Engineer: The target is a LytTR family transcriptional regulator DNA-binding domain-containing protein from Bacillales, possibly a single domain of it: MEQSQTNFRLSCCRLVNGEVIKKPHVLVPVDDVVLIDTVDLSKYDRRLRIRTIDEEYVFNMSGSLAAMEDMLSDFGFWRTDTKNLINMRHVDRVIHSMFAAEAVFKNTEIRGTVAKIKLNLLKEAFPEIPVLRGGLL

The starting design is a 63-residue minibinder: MTPDEKLFLKMRKVVDDMLEENGLLDASDKERNEIAFEMMAEMGIHYIPQTPEDEELKRLRRR

The two are predicted to dock like this:
């Protein structure tokens, strides 16, 4: 699959030190998004967290990872684990151990969770991305 | 078909189904496209075209 470029952007607010900066709203380019997961802002306020290389955001509308997966599936986003949706175009490599796997992204310390049962699917779909056995470090 | 066109067409089908269910079958193709983009924006997903002529509401209809 060749690189997809998109003109779509996500309406977000910045998330800084656990605090939502309510204004201004930011239109985050889908191509800049590395990972989407959830964050609990309070006991009853769970939001989609949008992560780019440099910043964290919360998505402004209600929604689930499943809904976002459906909307973004053609842009290289994969639901590699129940807890996150990752942009495979930003993945540098996948590292796995006996019970765990994670995606290592280009130019950031963000890590994505990869369910071990997804490893063969990822190898088939993205043969250019190395899948490496991690050390016991 | 581009990934943008695929996403847009998913939303366009939602619009078409909604209009049919409400008996509003005479909306033009252009009006349906406008509604689809507006609904996406209300869902937090905004389309920002690269050029005015190529990226306006007619972009996804070039075929």
């Amino acid at each position: 699959m060749e690189q997809s470029q998109t003109n779509f952007r996500l309406s977000c607010c910045r998330l800084v030190n656990g605090e939502v900066i309510k204004k201004p709203h930011v239109l985050v380019p889908v191509d800049d998004v590395v990972l989407i997961d959830t964050v609990d802002l309070s006991k009853y306020d769970r939001r989609l967290r949008i992560r780019t290389i440099d910043e964290e955001y919360v998505f402004n509308m209600s929604g689930s990872l499943a809904a976002m997966e459906d909307m973004l599936s053609d842009f290289g986003f994969w639901r590699t684990d129940t807890k996150n949706l990752i942009n495979m175009r930003h993945v540098d490599r996948v590292i796995h151990s006996m019970f765990a796997a994670e995606a290592v992204f280009k130019n950031t310390e963000i890590r994505g969770t990869v369910a071990k049962i997804k490893l063969n699917l990822l190898k088939e779909a993205f043969p250019e991305i190395p899948v490496l056995r991690g050390g016991l470090l | 078909m581009t990934p943008d066109e695929k996403l847009f067409l998913k939303m366009r089908k939602v619009v078409d189904d909604m209009l049919e269910e409400n008996g509003l079958l005479d909306a033009s193709d252009k009006e349906r496209n406008e509604i689809a983009f507006e609904m996406m924006a209300e869902m937090g997903i905004h389309y920002i075209p690269q050029t005015p002529e190529d990226e306006e509401l007619k972009r996804l209809r070039r075929r």

Where do they meet?

Analyst: The binder's first two helices cover a hydrophobic patch of target Phe8, Met71 and Phe75. Binder residues 44 to 48 run alongside a target strand, making backbone hydrogen bonds with its Asn7, Arg9 and Ser11. Every structure and effect on binding here is a computed prediction, not a measurement. Each round starts from the best design so far, the reference.

Engineer: With Met40Tyr and Ile48Asp, is binding tightened or loosened?

Analyst: Greatly loosened, the prediction says. In the reference, Met40 in helix 2 rests on target Phe8, while Ile48 lies against target Arg9 and Leu27. The variant has no reliable pose. Aspartate may suit the nonpolar Leu27 poorly, or tyrosine may crowd Phe8.

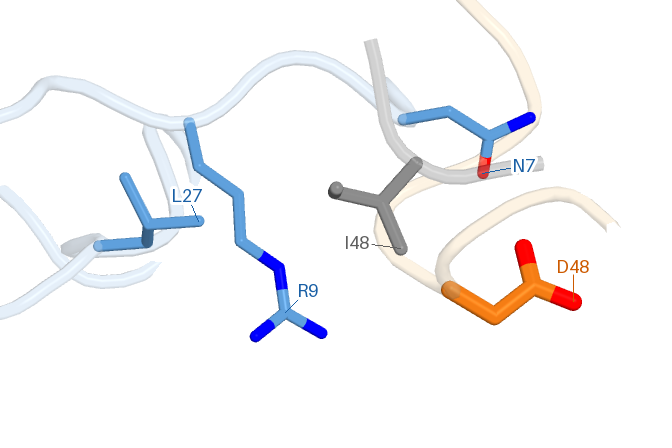
Ile48Asp laid onto the reference pose, with the old side chain gray, the new one orange, and target Asn7, Arg9 and Leu27 blue. Here and below, any dashes link polar atoms that lie close in one sampled model; only those that persist from model to model count as bonds in the text.

Engineer: Do Gly44Glu, Ile45Leu and Ile48Glu make it bind better?

Analyst: No, predicted binding is far worse. Gly44 normally bonds to the backbone of target Ser11, and Ile45 contacts target Phe8 and Met71. The variant cannot be placed with confidence. Glycine's flexibility and isoleucine's preference for strands may both support the pairing.

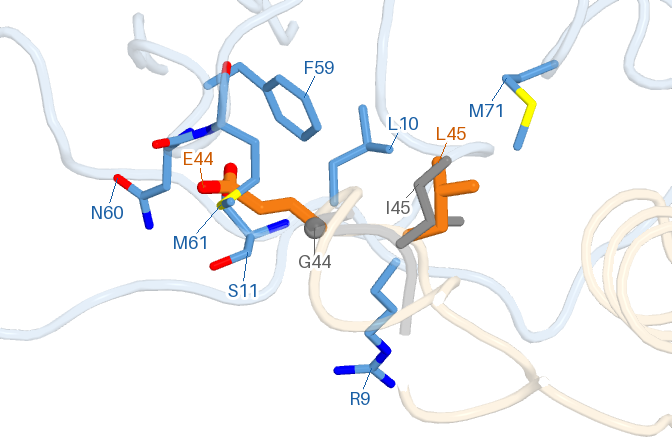
Ile45Leu and Gly44Glu laid onto the reference pose, near target Arg9, Ser11 and Met71.

Engineer: Is the binder improved by Asp4Asn, Lys6Arg and Tyr47Ile?

Analyst: It appears not; modelled binding worsens sharply. In helix 1, Asp4 hydrogen-bonds to target Thr6 and the Asn7 backbone, and Lys6 touches target Asp74. On the strand, Tyr47 covers target Asn7 and Phe8. No dependable pose remains, perhaps because asparagine accepts hydrogen bonds less strongly and isoleucine cannot replace a broad ring.

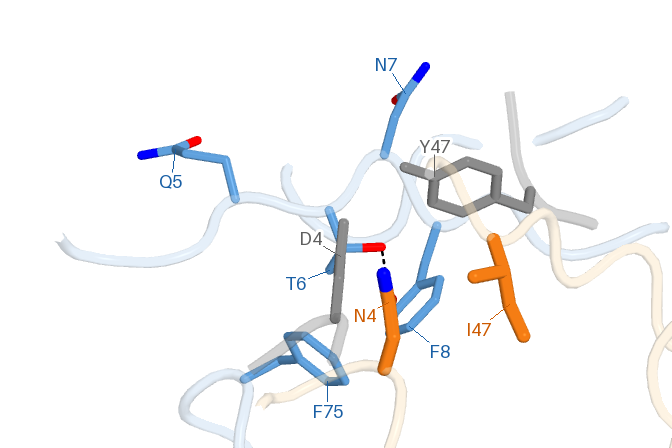
Asp4Asn and Tyr47Ile with target Thr6, Asn7 and Phe8.

Engineer: Is the Asp4Met, His46Gln variant worse at binding than the reference?

Analyst: Yes, it is predicted to be much worse, and its placement is uncertain. Methionine cannot reproduce Asp4's hydrogen bonds to the target loop, a plausible cause, though replacing His46 against target Leu27 could contribute.

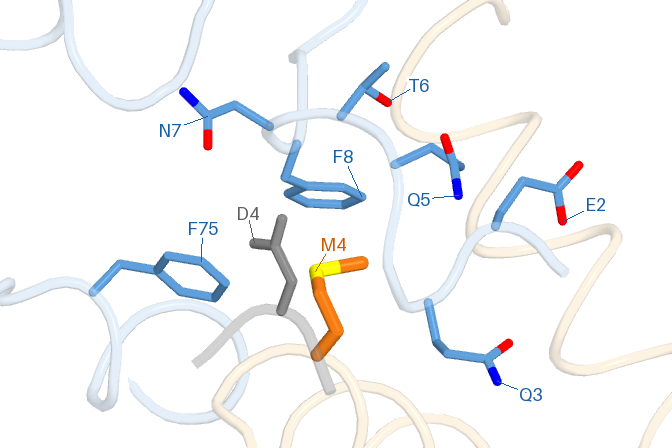
Asp4Met with target Thr6, Asn7 and Phe8.

Engineer: Do Pro3Arg and His46Val make the association less stable?

Analyst: No, it is computed to be more stable, and this becomes the reference. Arg3 keeps proline's contacts with target Asp74 and Phe75, adding a salt bridge to target Asp31 and a hydrogen bond to the Ser4 backbone, although it sits near the target's positive Arg89. Val46, well suited to strands, retains histidine's backbone bond to target Arg9 and contact with Leu27. Binder Lys10 also gains a hydrogen bond to target Ser73. Either mutation could be responsible.

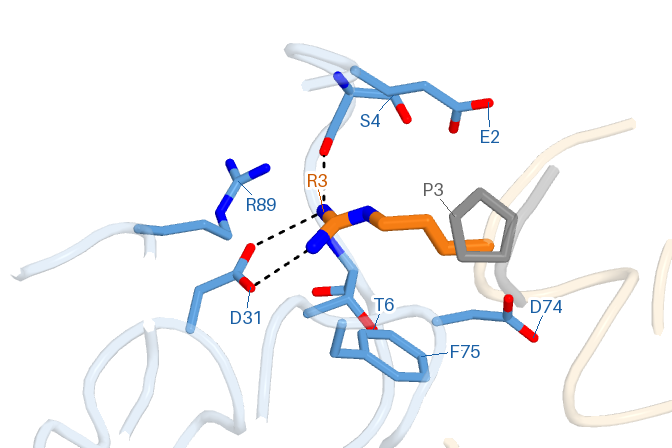
Pro3Arg with target Ser4, Asp31, Asp74, Phe75 and Arg89.

Engineer: Do Arg3Asp, Asp26Gly and Arg62Val give the target a stronger partner?

Analyst: Yes, a stronger one by prediction, and all three carry forward. Asp3 gives up target Ser4, Asp31 and Asp74, stays against Phe75, and forms a salt bridge with Arg89. Turning repulsion into attraction is a reasonable explanation. The two loop mutations have no lasting target contact, but cannot be excluded.

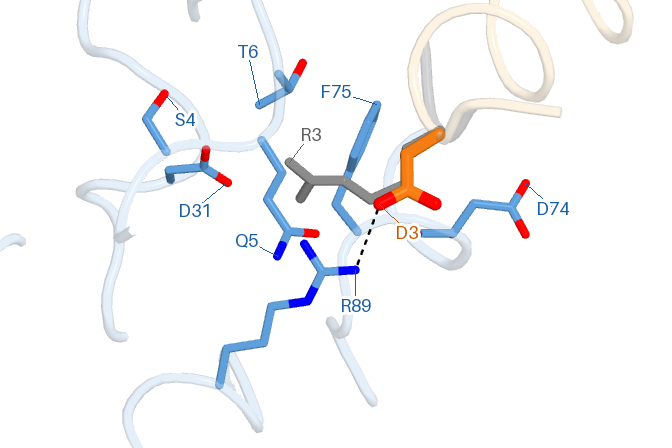
Arg3Asp with target Asp31, Phe75 and Arg89.

Engineer: With Phe37Val and Glu42Arg, is binding tightened or loosened?

Analyst: Loosened considerably, as modelled. Both sit in helix 2. Phe37 grazes target Phe8 and valine loses that touch, while position 42 only brushes target Met61 with either side chain. Such faint contacts do not explain so large a drop.

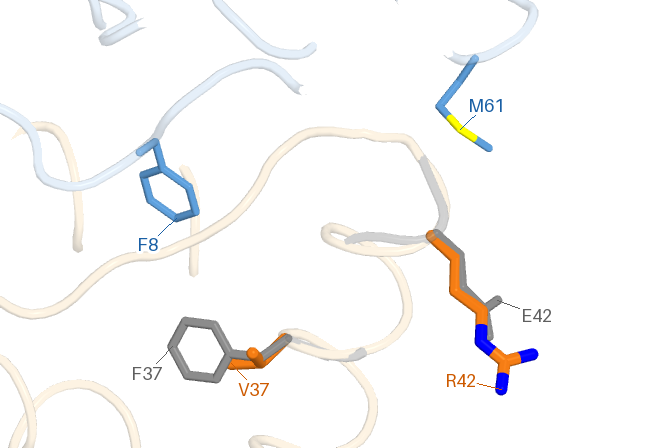
Glu42Arg and Phe37Val with target Phe8 and Met61.

Engineer: Do Met40Leu, Leu57Ile and Lys58Arg make it bind better?

Analyst: No, expected binding stays about the same, so the reference stands. Leu40 meets target Phe8 as methionine does, suggesting that another aliphatic side chain serves there. Positions 57 and 58 in helix 3 have no steady target contact. Binder Tyr47 gains a hydrogen bond to target Asn7, without evident net benefit.

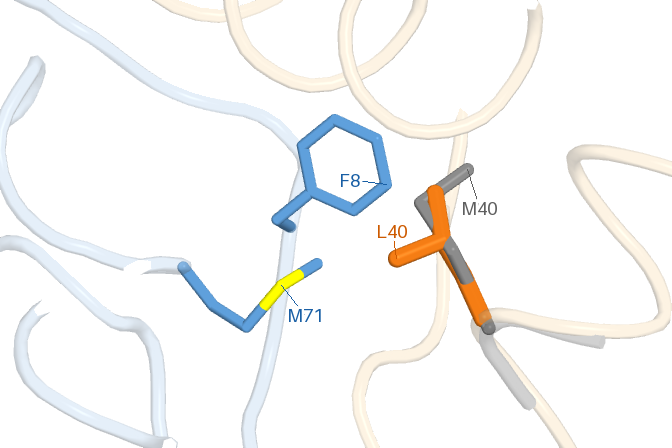
Met40Leu with target Phe8 and Met71.

Engineer: Is the binder improved by mutating its own Phe8 and Ser28, with Phe8Leu and Ser28Thr?

Analyst: It appears so in the prediction, and this is the new reference. Neither position, in helix 1 and a loop respectively, holds a target contact before or after. Binder Met40 now also reaches target Met71, so the helices may settle differently, but any effect seems indirect.

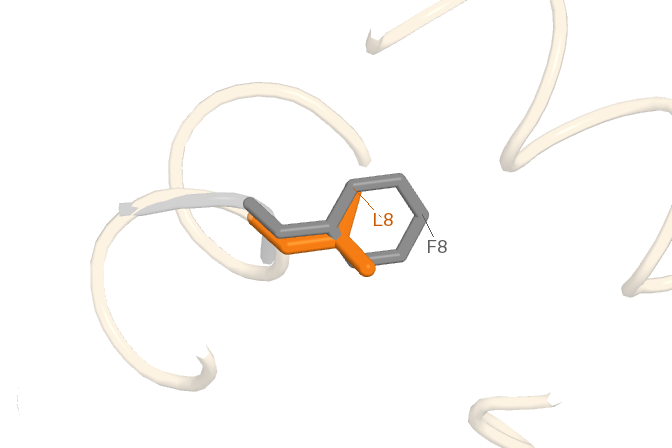
The binder's Phe8Leu, with no target residue near enough to draw.

Engineer: Is the Gly44Val, Ile48Val variant worse than the reference?

Analyst: Yes, computed binding is far worse, with no trustworthy pose. These positions bracket the binder strand, bonding to the backbone at target Ser11 and Asn7. Valine may resist the backbone shape that glycine adopts at 44, and at 48 it offers less surface to target Arg9 and Leu27.

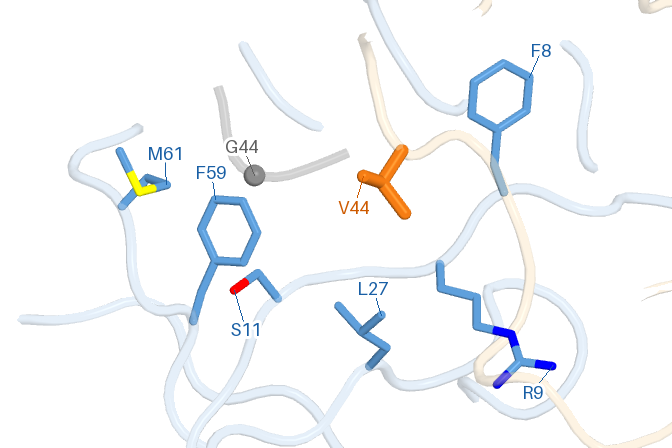
Gly44Val laid onto the reference pose, near target Ser11, Phe59 and Met61.

Engineer: Do Ile45Glu and Asp54Phe make the association less stable?

Analyst: Yes, much less stable by prediction, and no clear pose emerges. Glutamate would put a charge where Ile45 meets target Phe8 and Met71, which is probably costly. Phenylalanine also lacks the carboxylate of Asp54, the helix 3 residue that hydrogen-bonds to target Asn7 in the reference.

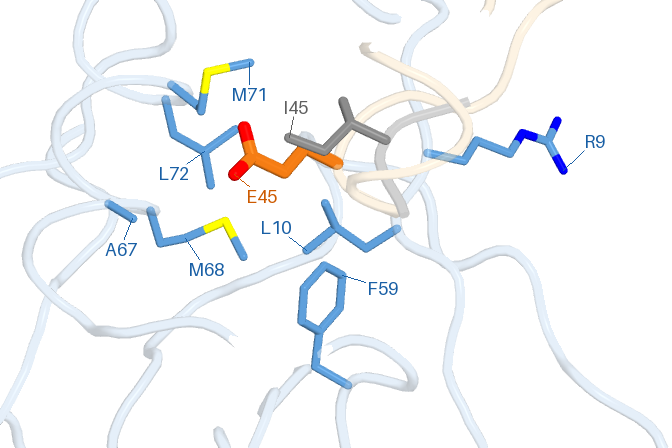
Ile45Glu laid onto the reference pose, near target Leu10, Phe59 and Met71.

Engineer: Do Leu7Tyr and Phe37Leu give the target a stronger partner?

Analyst: No, a far weaker one is predicted. Tyr7 keeps leucine's contacts with target Phe8, Met71 and Phe75 and adds a hydrogen bond to the Met71 backbone. Position 37, now resting on target Phe8, stays there as leucine. However, binder Lys6 loses target Asp74, and binder Met40 loses Met71. The larger tyrosine may wedge the surfaces apart.

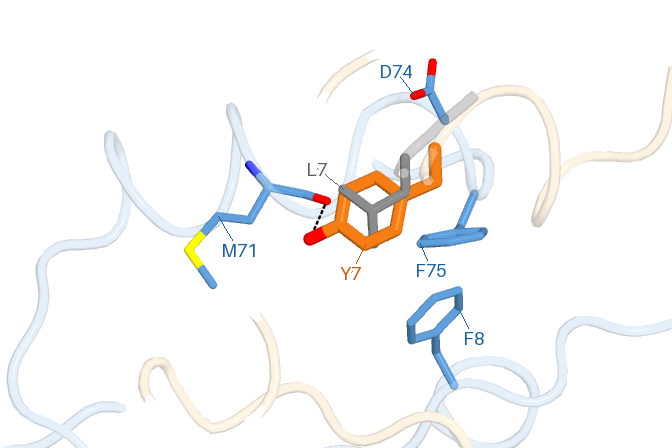
Leu7Tyr with target Phe8, Met71, Asp74 and Phe75.

Engineer: With Asp3Ser, Gly44Ser and Ile45Lys, is binding tightened or loosened?

Analyst: Loosened a great deal in the model, leaving the pose unresolved. Serine removes the charge that pairs Asp3 with target Arg89, position 44 loses flexibility beside target Ser11, and lysine brings charge toward target Phe8 and Met71. Any of these could hurt.

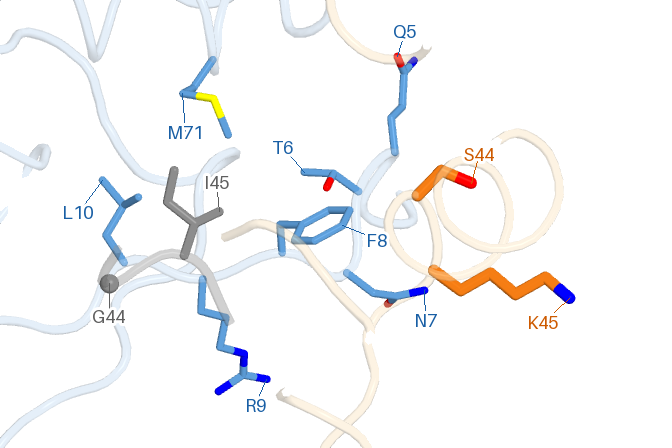
Ile45Lys and Gly44Ser laid onto the reference pose, near target Phe8, Leu10 and Met71.

Engineer: Do Leu25Ser, Phe37Leu and Met40Leu make it bind better?

Analyst: No, predicted binding is about level, and they are not kept. Both new leucines maintain contact with target Phe8, though position 40 loses target Met71. Loop position 25 has no regular contact either way. Since Phe37Leu is tolerated here, Leu7Tyr is the likelier cause of that pair's earlier drop.

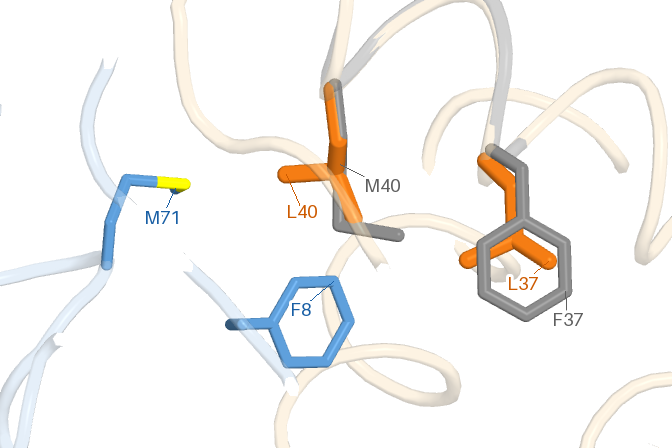
Met40Leu and Phe37Leu with target Phe8 and Met71.

Engineer: Is the binder improved by Asp4Ile and Lys10Tyr?

Analyst: It appears not; computed binding falls steeply. In the reference, Lys10 hydrogen-bonds to target Ser73 and the Asp70 backbone and forms a salt bridge with Asp74, while Asp4 holds target Thr6 and Asn7. The variant has no convincing pose, plausibly because helix 1 loses both polar anchors.

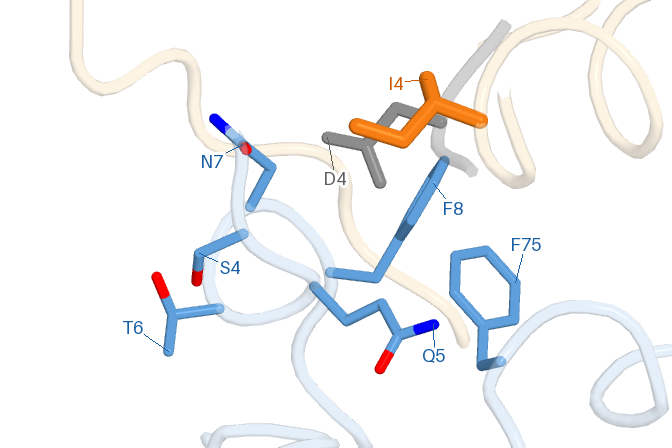
Asp4Ile with target Thr6, Asn7 and Phe8.

Engineer: Is the Glu42Ala, Pro49Tyr variant worse than the reference?

Analyst: Yes, far worse by prediction. Ala42 skims target Met61 as glutamate does, Tyr49 loses proline's faint touch on target Asn7, and binder Tyr47 gains a hydrogen bond to Asn7. These contacts leave the drop unexplained, although proline may stiffen the loop after the binder strand.

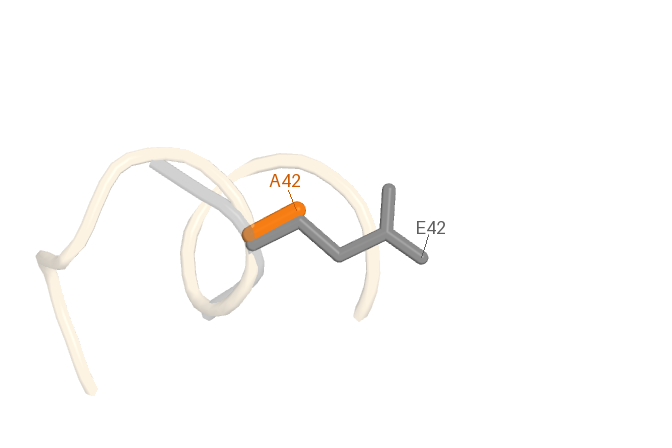
Glu42Ala, with no target residue near enough to draw.

Engineer: Do Asp3Tyr and Lys10Tyr make the association less stable?

Analyst: Yes, it is expected to be much less stable, and the binder's position is uncertain. Asp3 and Lys10 pair with target Arg89 and Asp74 respectively. Neutral, bulky tyrosines can form neither salt bridge, which may account for the loss.

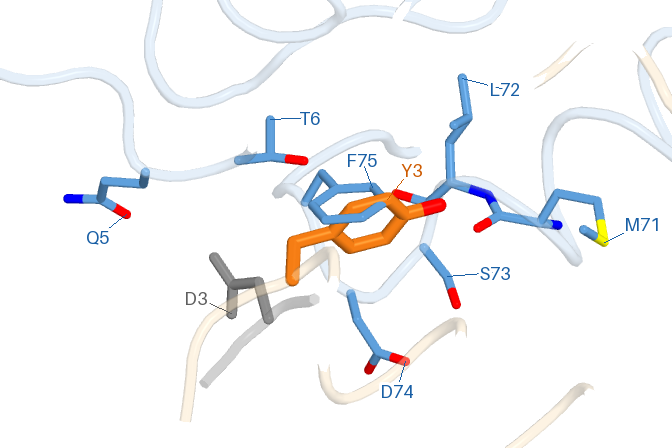
Asp3Tyr laid onto the reference pose, near target Thr6, Asp74 and Phe75.

Engineer: Do Leu7Ile and Ile45His give the target a stronger partner?

Analyst: No, a much weaker one as modelled, without a reliable pose. Leu7 and Ile45 both press on target Phe8 and Met71. Isoleucine branches closer to the helix backbone and histidine is more polar, so either could spoil that fit.

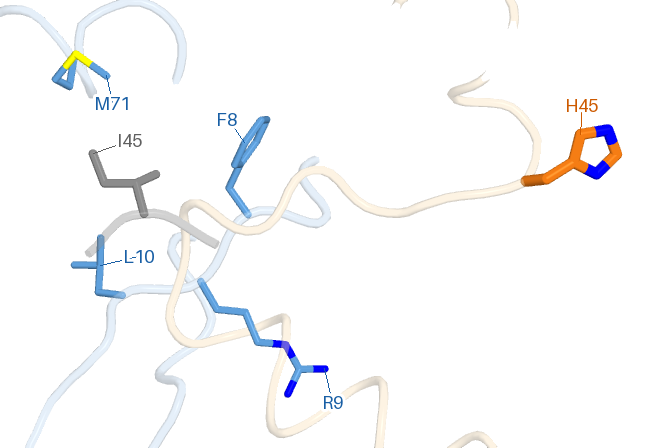
Ile45His laid onto the reference pose, near target Phe8, Leu10 and Met71.

Engineer: With Thr28Ser and Val46Phe, is binding tightened or loosened?

Analyst: Seemingly neither, going by the prediction, so the reference stays. Phe46 keeps the backbone bond to target Arg9 and the contact with Leu27, and also reaches Ser11. Loop position 28 still has no steady contact. Backbone pairing may matter more than side-chain size at 46.

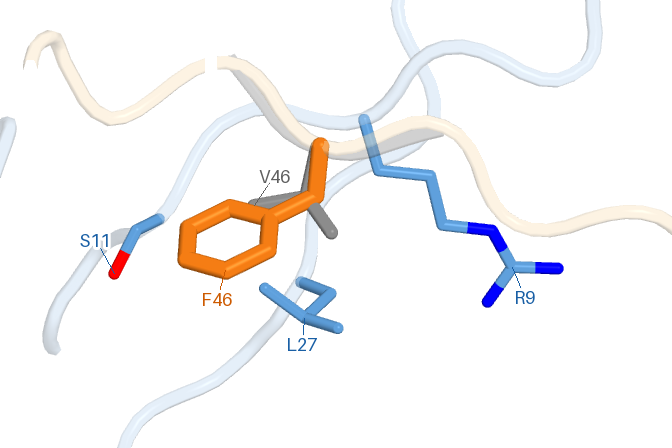
Val46Phe with target Arg9, Ser11 and Leu27.

Engineer: Which design is best overall?

Analyst: The reference from the Phe8Leu and Ser28Thr round, predicted to bind far better than the start, with a confidently modelled interface. It carries Pro3Asp, Phe8Leu, Asp26Gly, Ser28Thr, His46Val and Arg62Val: MTDDEKLLLKMRKVVDDMLEENGLLGATDKERNEIAFEMMAEMGIVYIPQTPEDEELKRLRVR

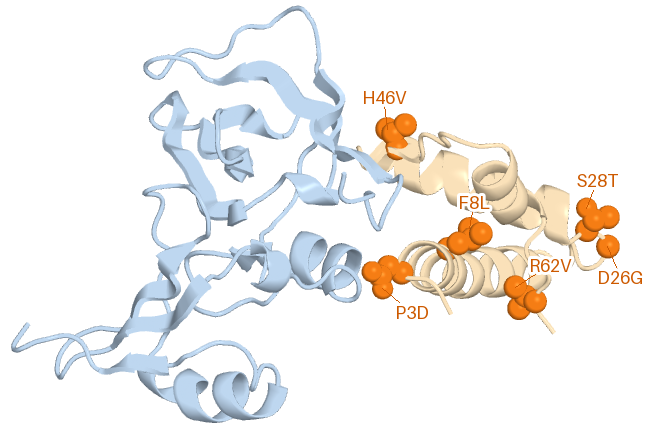
The final complex, target pale blue and binder pale orange, with side chains that differ from the start as orange spheres.

Engineer: What does this target want from a binder?

Analyst: The predictions favor hydrophobic cover for target Phe8, Met71 and Phe75, centred on binder Leu7 and Ile45 and supported by Met11, Phe37, Met40, Met43 and Tyr47. Leucine seems acceptable at 37 and 40. They also favor strand pairing through binder Gly44, valine or phenylalanine at 46, and Ile48. Around that core, helix 1 supplies polar partners: Asp3 for target Arg89, Asp4 for target Thr6 and Asn7, and Lys10 for target Asp70, Ser73 and Asp74.

Because the mutations come in groups, individual blame is inferred. Still, the predictions favor avoiding charge at binder positions 45 and 48, any side chain at 44, a bulky ring at 7, and loss of the polar anchors in helix 1.